# Designing an antibody Fv against ZapA

The target is ZapA from Pseudomonadota, a bacterial cell division protein that associates with FtsZ. The site consists of two helical stretches and the short loop between them.

Target sequence: MEVKILDKEYLVACPHEAQDGLRKAAMHLDHKMREIRESGKVFGTEKIAVMAALNLTYELIEQSLSSSDTQKYVTEMNDKLDTILSNIK

Starting Fv, heavy (VH) and light (VL) chains: VH: EVQLVESGGGLVQPGGSLRLSCVASGFTVSDDMMNWVRQAPGKGLEWLSYIDGEEGETYYADSVKGRFTISRDNAKNSMYLQMNSLRAEDTAVYYCVRAKFQIYGPGFVYLADSWGQGTLVTVSS VL: DIVMTQSPLSLPVTPGEPASISCRSSQSLLLLFNQHLDWYLQKPGQSPQLLIYLASNRASGVPDRFSGSGSGTDFTLKISRVEAEDVGVYYCMQGYKGNTFGQGTRLEIK

Computed backbone of the complex, before any changes:
């Protein structure tokens, strides 16, 4: 399948079931790189790609931390509920 | 120590041309973004143009696009502003500015921490 | 076309008292998790100097009585205790797309 990122086409071999996910990933990366380029402040495809990768990796790490905090809260609530239920009998 | 020295200002008639120079020391002009900023007498600041250190890409404010050209000479560690078709409203002090590019968190910043003393351009009949 | 609007345009202050300057942009200045809003001070007879970058970071050598805050379209520069040396014109500038200054705020000792 072909994907287009910053006006350049890449031929990517992938299983049929992965095509939708890969196409969506390429569109998301293309959008981020265009946002950076359009600022007029970051020049050169290499620097734009590095900034995009750093930004997307940062977002991924933030999502992981948020999910960890959410799981911790859910665990605390479950522990409190178990205590309450034990006391009712 | 970073120093920026502008020169080339003066009196010019409307429709005329003038070339400003900025000589840099204490850093290499090709490493940083170099900028021109102007200030009309008694008025505020206007960011006119910049040139990227690595790629040499340029930006111009709409007020000067097509009339002004920024350039640099890495061998002389210098930057220039060629001003054509000058108008009375171009009368201003013109500052040379160095802005350092830095990665900042997941993004970037340009630190415009070095300014020259300015050179006066007067456009009058 | 990003429009930057400062208020007040003139700010007389008694020495030792706090001062606050507002800057509003016509669109969000958030790019890659950073707020691309800088503050500059131009003292009488001098070239402008960088004061605050990315909304809240003090430039090298800037006293800690200066602080910046804000996000999106609304930004504030605060001086906790104004000193005589703080007299001058303060400019906000957006660096989101191109560079655009606000009109300036003249701070004076009354």

Binder residues carry H: for heavy or L: for light, and target residues have no prefix. Numbering is sequential along each chain, not by an antibody scheme. The target's loop spans G40 to F43, with E35, E38 and S39 before it and K47, M51, N55 and Y58 after it.

Every structure and outcome here comes from computation, not from an assay. Each mutant is built on and compared with the working design, the best one so far.

## The light-chain loops

Q: Is L:N99Y, in CDR-L3, worth making?

A: Probably not; binding is predicted to fall. L:N99 hydrogen-bonds to K41, and tyrosine replaces its compact amide with a bulky ring. The mutant has no reliable pose, so blaming the loss of that bond is only an inference.

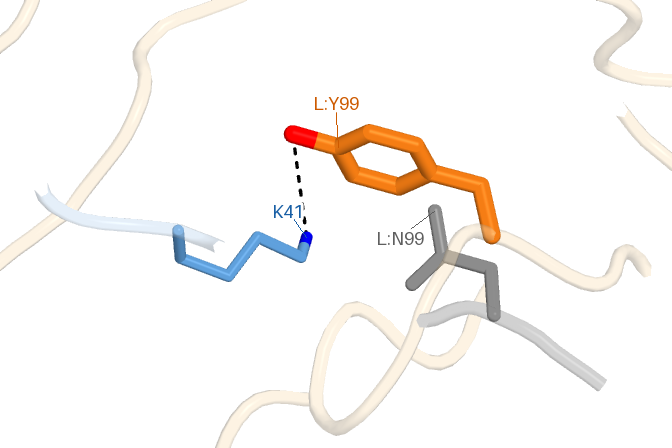
L:N99Y beside K41, with the old side chain gray, the new one orange and the target's residues blue. These views use one predicted model apiece and draw its polar contacts as dashes; the text counts only contacts that most of the models share.

Q: Would L:Y96R + L:G98Y, both in CDR-L3, bind better or worse than the working design?

A: Better; predicted binding improves. L:Y96 only grazes S39, while arginine also comes near E35 and E38, whose charge suits it. L:Y98 keeps the glycine's backbone bond to K41, adds a backbone-to-backbone hydrogen bond with S39 and rests on G40. Either change could be responsible, and both are carried forward.

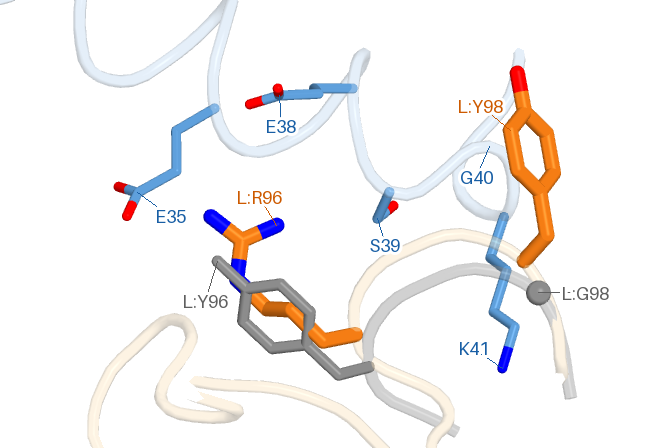
L:Y96R + L:G98Y with E35, E38, S39, G40 and K41.

Q: Does L:F33G, in CDR-L1, give better affinity?

A: Yes, higher affinity is predicted. The phenylalanine lies against N55 and E59, whereas glycine makes no lasting contact. Neighboring L:L32 now reaches K32, though H:Y50 leaves F43. Perhaps the ring suits those polar partners poorly, or glycine lets the loop settle. The change is kept.

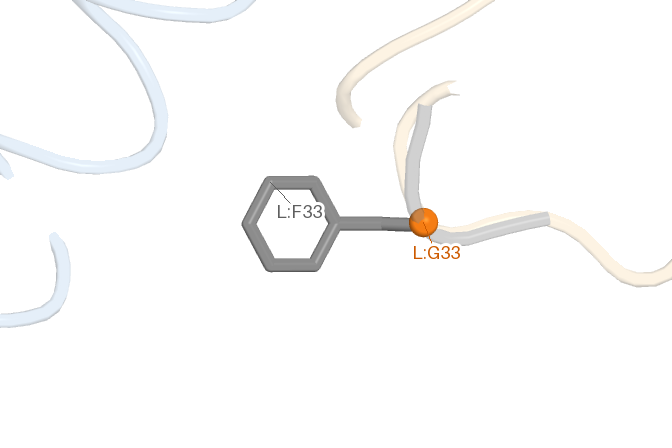
L:F33G, with the old binder laid onto the new pose and no target residue close enough to draw.

## The heavy-chain loops and CDR-L3

Q: What about H:G107R + H:Y110N in CDR-H3: worth it?

A: Probably not, as weaker binding is expected. Like the glycine, H:R107 merely brushes M51. H:N110 still touches K41 but lacks the tyrosine's hydrogen bond to its backbone. A charge beside hydrophobic M51 or the smaller residue at H:110 could be the cost.

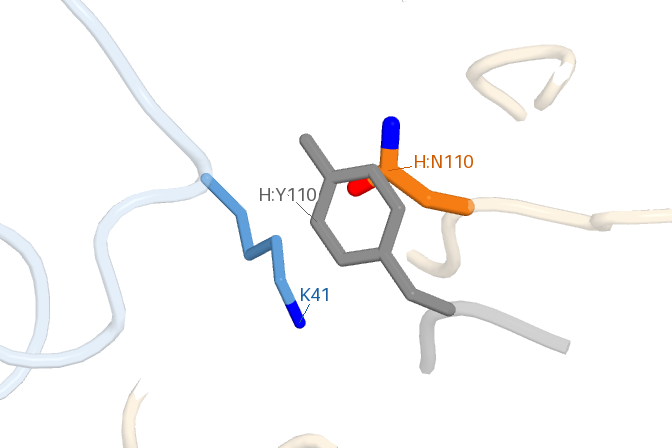
H:Y110N beside K41.

Q: If I order H:E57L + H:I103M + H:F108S, should I expect better or worse binding?

A: Worse; modelled binding drops. In CDR-H2, H:L57 meets F43 as the glutamate does. In CDR-H3, methionine moves H:103 from M51 to L54, and serine at H:108 gives up the ring's packing on V42 and M51. Uncovering this hydrophobic patch plausibly outweighs a new salt bridge from L:K97 to E38.

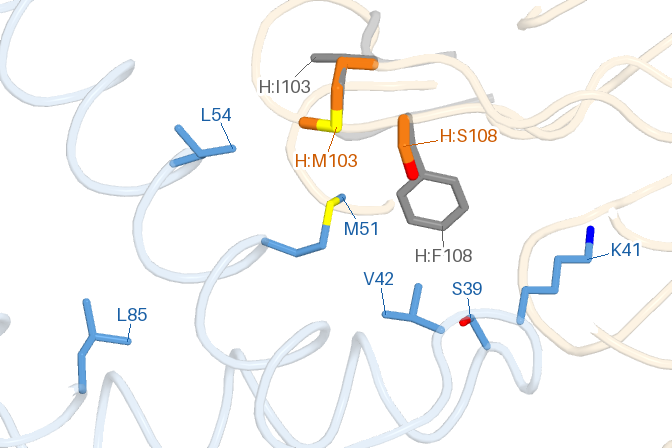
H:I103M + H:F108S with S39, K41, V42, M51, L54 and L85.

Q: Does H:F108W + L:G95N raise affinity over the working design?

A: Yes, the prediction is for better affinity. H:F108 contacts V42 and M51, while the broader tryptophan spans S39 and M51. In CDR-L3, L:N95 preserves the backbone bond to K41. H:E55 trades F43 for a salt bridge with K47, and H:F101 gains M51, although H:Y110 loses its hydrogen bond. Fuller packing may help, but neither change is tested alone. Both join the working design.

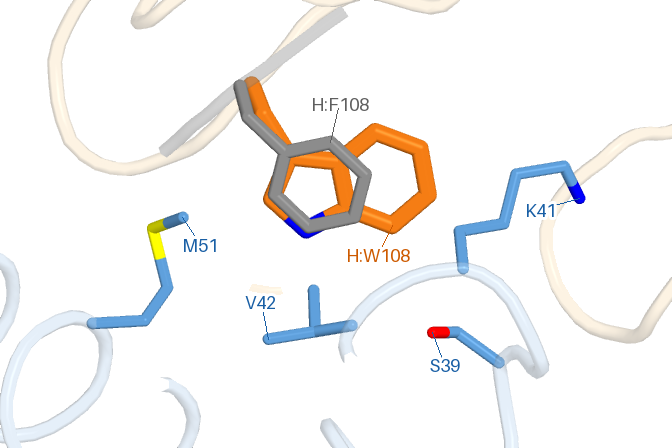
H:F108W with S39, K41, V42 and M51.

Q: Is there anything to gain from H:E57N + L:R96L?

A: Probably not; a steep fall in binding is predicted. H:N57 stays against F43, but leucine cannot replace the salt bridge that L:R96 now makes with E35. The H:E55 bridge to K47 and the H:I103 contact with M51 also disappear. Losing charge pairs on both sides of the target's loop is a likely cause.

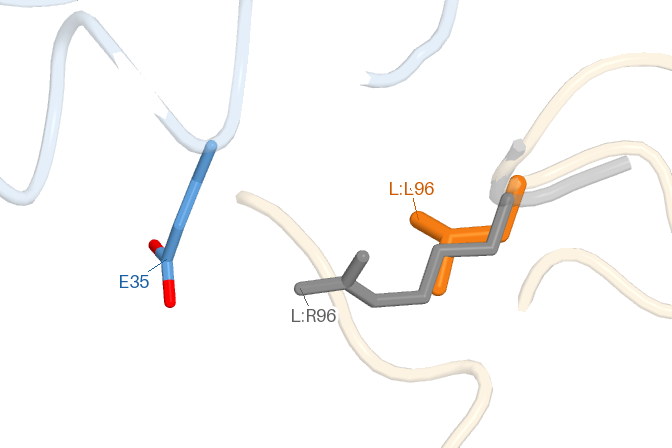
L:R96L beside E35.

Q: Does H:Y50W + H:E55L, in CDR-H2, bind better or worse?

A: Worse, by prediction. Tryptophan retains the tyrosine's hydrogen bond to the G40 backbone but leans on G40 instead of K41. H:L55 lies against F43, giving up the salt bridge with K47. A hydrophobic contact may be a poor exchange for that bridge, though H:W50 could share the blame.

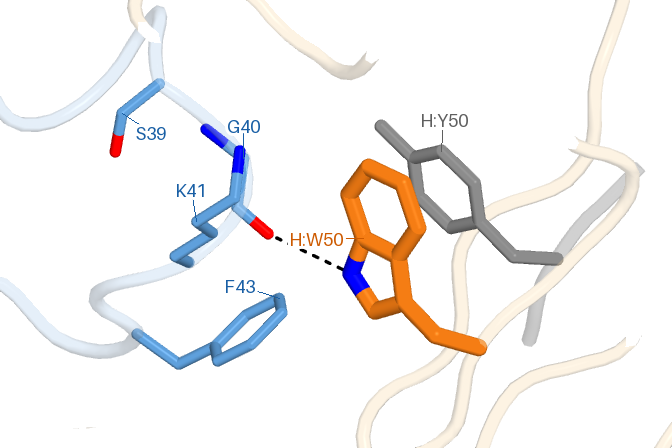
H:Y50W with S39, G40, K41 and F43.

## The helical face and its flanks

Q: Does H:G105L + H:Y110V + L:A59F improve affinity?

A: Yes, computed affinity rises. In CDR-H3, H:G105 hardly reaches Y58, whereas leucine offers its ring a nonpolar surface. H:V110 keeps the tyrosine's contact with K41, and L:59, in CDR-L2, has no stable target contact before or after. L:L32 gains M51 as H:F101 loses it. The leucine is the most visible explanation, but that is unproven, and all three changes go forward.

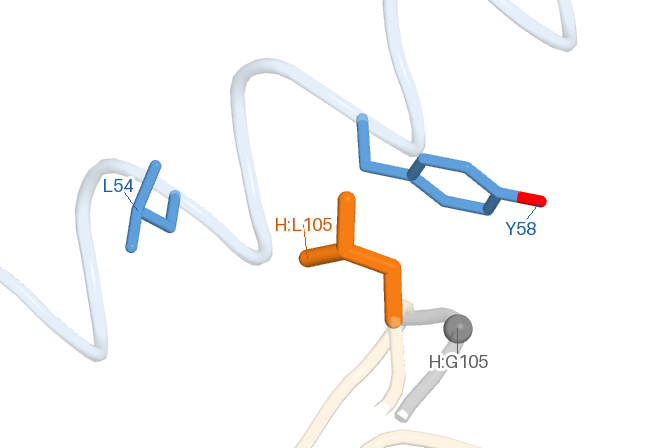
H:G105L with L54 and Y58.

Q: Would H:F101L + H:V110I + L:L32I be worth a try?

A: Probably not; predicted binding falls sharply. Leucine at H:101 keeps K41 but loses V42, and H:110 still meets K41. L:I32 retains K32, I36 and N55 but misses M51. The L:N95 bond to K41, the H:W108 contact with K41 and the H:E55 salt bridge go too. All three changes stay hydrophobic, which suggests that shape matters here.

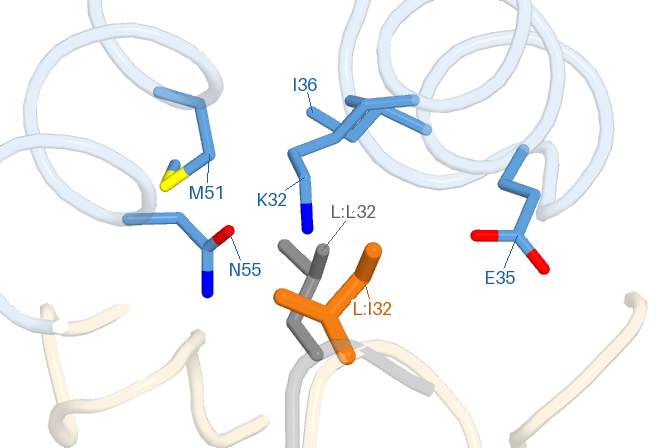
L:L32I with K32, E35, I36, M51 and N55.

Q: Should I expect L:K97R, in CDR-L3, to bind better or worse?

A: Neither; it is predicted to be about the same. The lysine skims E38, S39 and K41, while arginine forms a salt bridge with E38. The bridge brings no clear benefit, perhaps because water competes for these charges. The working design keeps lysine.

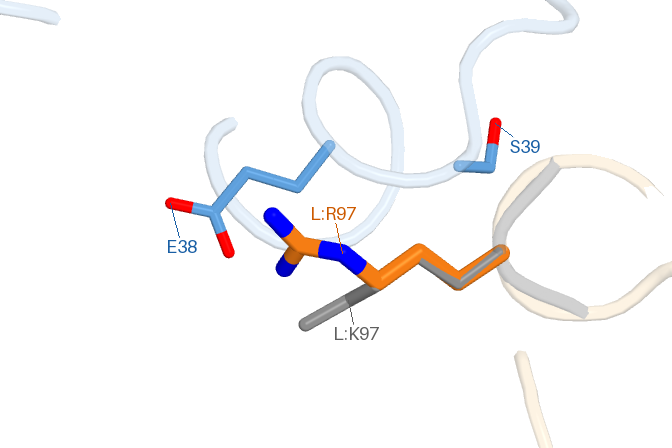
L:K97R near E38 and S39, with the old binder laid onto the new pose.

Q: Does H:E57M + L:L31K give the binder higher affinity?

A: No, much poorer affinity is expected. H:M57 remains on F43. In CDR-L1, L:L31 rests on E35, and lysine adds a hydrogen bond to its backbone, contact with S39 and a salt bridge with E38. However, H:E55 loses its bridge to K47, H:F101 leaves K41 and H:I103 leaves M51. The local gains seem not to offset the heavy chain's losses.

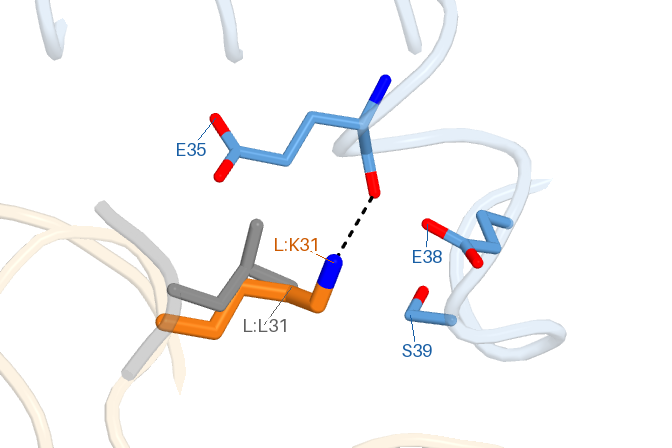
L:L31K with E35, E38 and S39.

## Around F43, K41 and Y58

Q: Is H:E57L + L:N95Y worth pursuing?

A: Probably not; the model predicts weaker binding. Leucine again preserves the F43 contact at H:57, though H:E55 loses its own. L:Y95 presses against K41 without the asparagine's backbone bond, which may be the cost. New contacts from H:Y104 to N78 and H:L111 to L85, outside the main site, do not rescue the mutant.

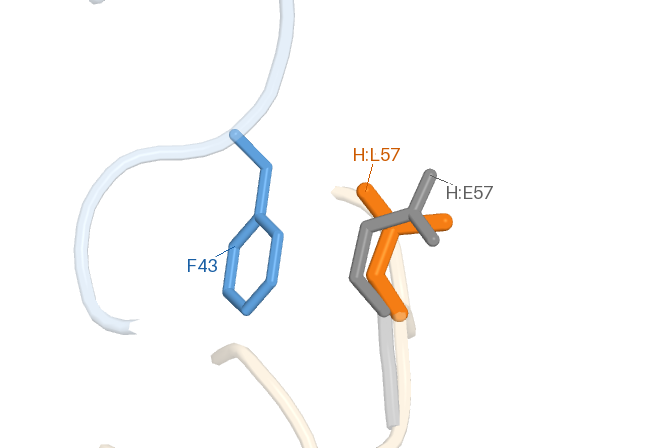
H:E57L beside F43, with the old binder laid onto the new pose.

Q: Would ordering H:P106M + L:N95S get me a better or worse binder?

A: Much worse; predicted binding drops steeply. H:P106, in CDR-H3, sits on Y58 and makes a backbone hydrogen bond to N55. Methionine touches L54, N55 and Y58 but loses that bond, while L:S95 keeps its bond to K41. H:L105 leaves Y58, L:L32 leaves M51 and the H:E55 bridge breaks. Proline's rigidity may hold the loop in place, although serine's role cannot be separated.

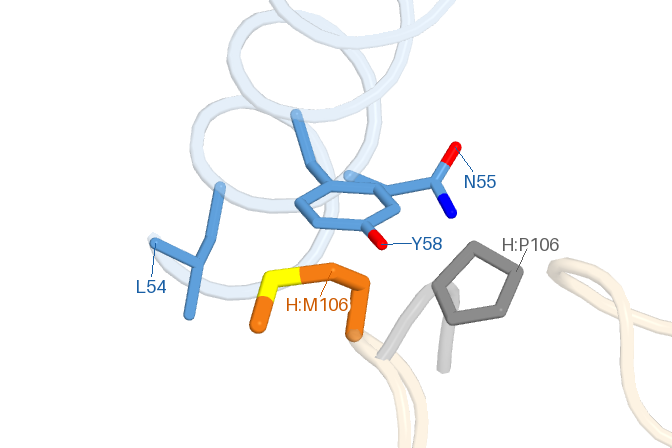
H:P106M with L54, N55 and Y58.

Q: Does L:Y98F bring better affinity?

A: No, computed affinity is about equal. Phenylalanine loses the contact with G40 but keeps the backbone bonds to S39 and K41, so the hydroxyl appears dispensable. Tyrosine stays in the working design.

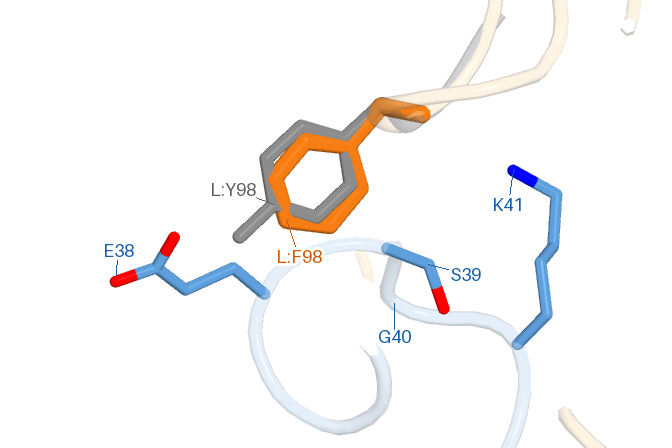
L:Y98F with E38, S39, G40 and K41.

Q: How about H:L105F + H:G107L: worth making?

A: Probably not; a large loss of binding is predicted. H:F105 keeps the leucine's contact with Y58 and reaches M77, while H:L107 scarcely meets M51, much like the glycine. The binder shifts on the target, and H:P106 loses its bond to N55. Extra bulk on either side of the proline may distort the loop.

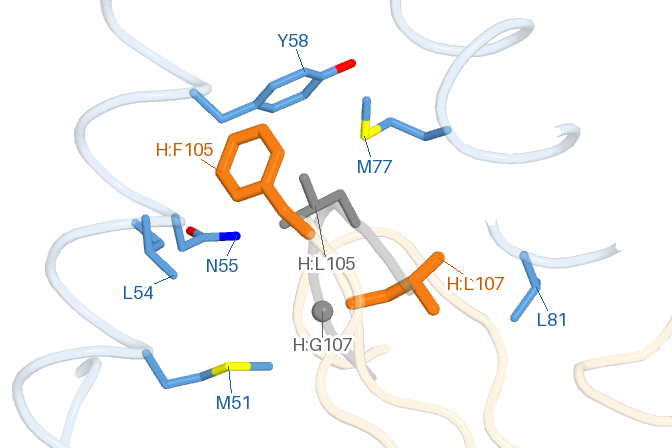
H:L105F + H:G107L with M51, L54, N55, Y58, M77 and L81, the old binder laid onto the new pose.

Q: Is H:W108V + L:N95E a better or worse binder than the working design?

A: Far worse, according to the prediction. H:W108 now covers I36, S39, K41, V42 and M51, and L:N95 bonds to K41 through its backbone. The mutant yields no dependable pose, so its contacts are unknown. Valine is probably too small to replace tryptophan, and the added charge at L:95 may also interfere.

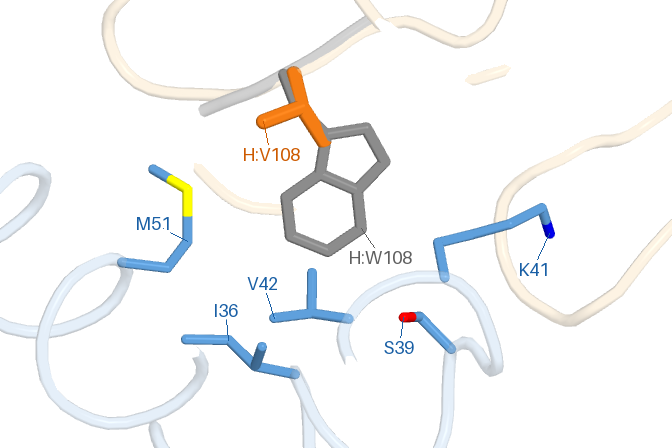
H:W108V with I36, S39, K41, V42 and M51, the mutant laid onto the earlier design's pose.

Q: Does H:L105F + L:N95Y offer higher affinity?

A: No, affinity is predicted to be much poorer. H:F105 adds L54 to the leucine's contact with Y58, but H:P106 loses Y58. L:Y95 again exchanges the backbone bond to K41 for packing. The H:E55 bridge and the L:L32 contact with K32 also vanish. Both rings may crowd their neighbors, though neither is tested alone.

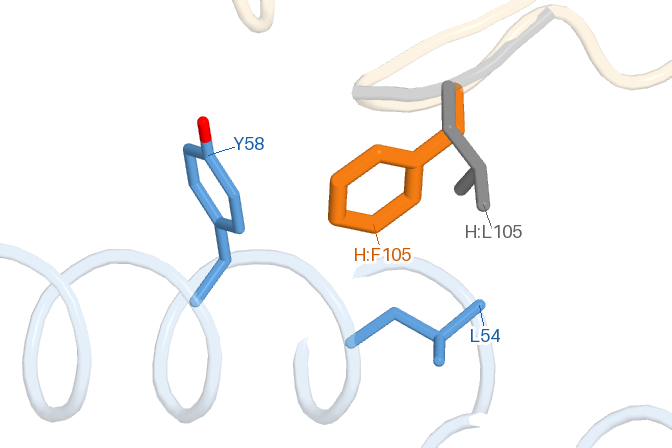
H:L105F with L54 and Y58, the old binder laid onto the new pose.

## What ZapA wants from a binder

The best design carries H:G105L + H:F108W + H:Y110V + L:F33G + L:A59F + L:G95N + L:Y96R + L:G98Y. Its predicted binding is far better than the starting Fv's, and its modelled interface is moderately confident.

Final sequence: VH: EVQLVESGGGLVQPGGSLRLSCVASGFTVSDDMMNWVRQAPGKGLEWLSYIDGEEGETYYADSVKGRFTISRDNAKNSMYLQMNSLRAEDTAVYYCVRAKFQIYLPGWVVLADSWGQGTLVTVSS VL: DIVMTQSPLSLPVTPGEPASISCRSSQSLLLLGNQHLDWYLQKPGQSPQLLIYLASNRFSGVPDRFSGSGSGTDFTLKISRVEAEDVGVYYCMQNRKYNTFGQGTRLEIK

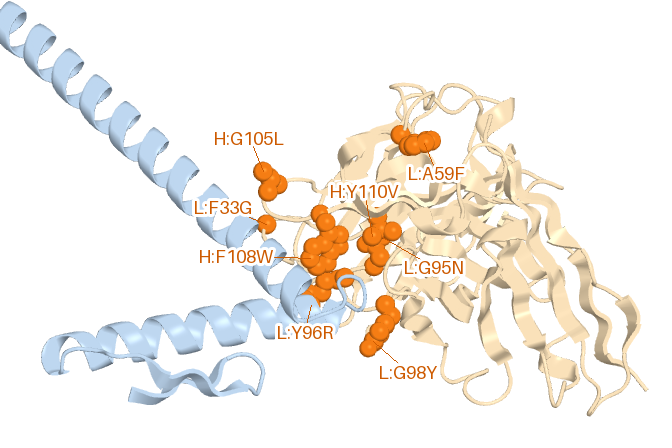
The final complex, with ZapA pale blue, the binder pale orange and side chains that differ from the start as orange spheres.

The predictions favor a close polar grip on the target's loop. K41 receives hydrogen bonds from L:N99 and the backbones of L:N95 and L:Y98, while H:Y50 bonds to G40. Tyrosine or phenylalanine serves at L:98.

Beside that grip, they favor fitted hydrophobic side chains: a large aromatic at H:108 over V42 and M51, H:F101 against K41 and V42, and H:I103 and L:L32 on M51. H:L105 and H:P106 cover Y58. On the flanks, they favor opposite charges, with L:R96 facing E35 and H:E54 and H:E55 facing K47.

The predictions argue against tyrosine at L:95 or L:99, phenylalanine at L:33 or H:105, small residues at H:108, and replacing H:E57, H:P106 or H:G107. Apart from L:33 and L:99, these cautions rest on combined changes. Extra contacts alone are no reason to keep a change: no mutant that adds a salt bridge to E38 improves predicted binding.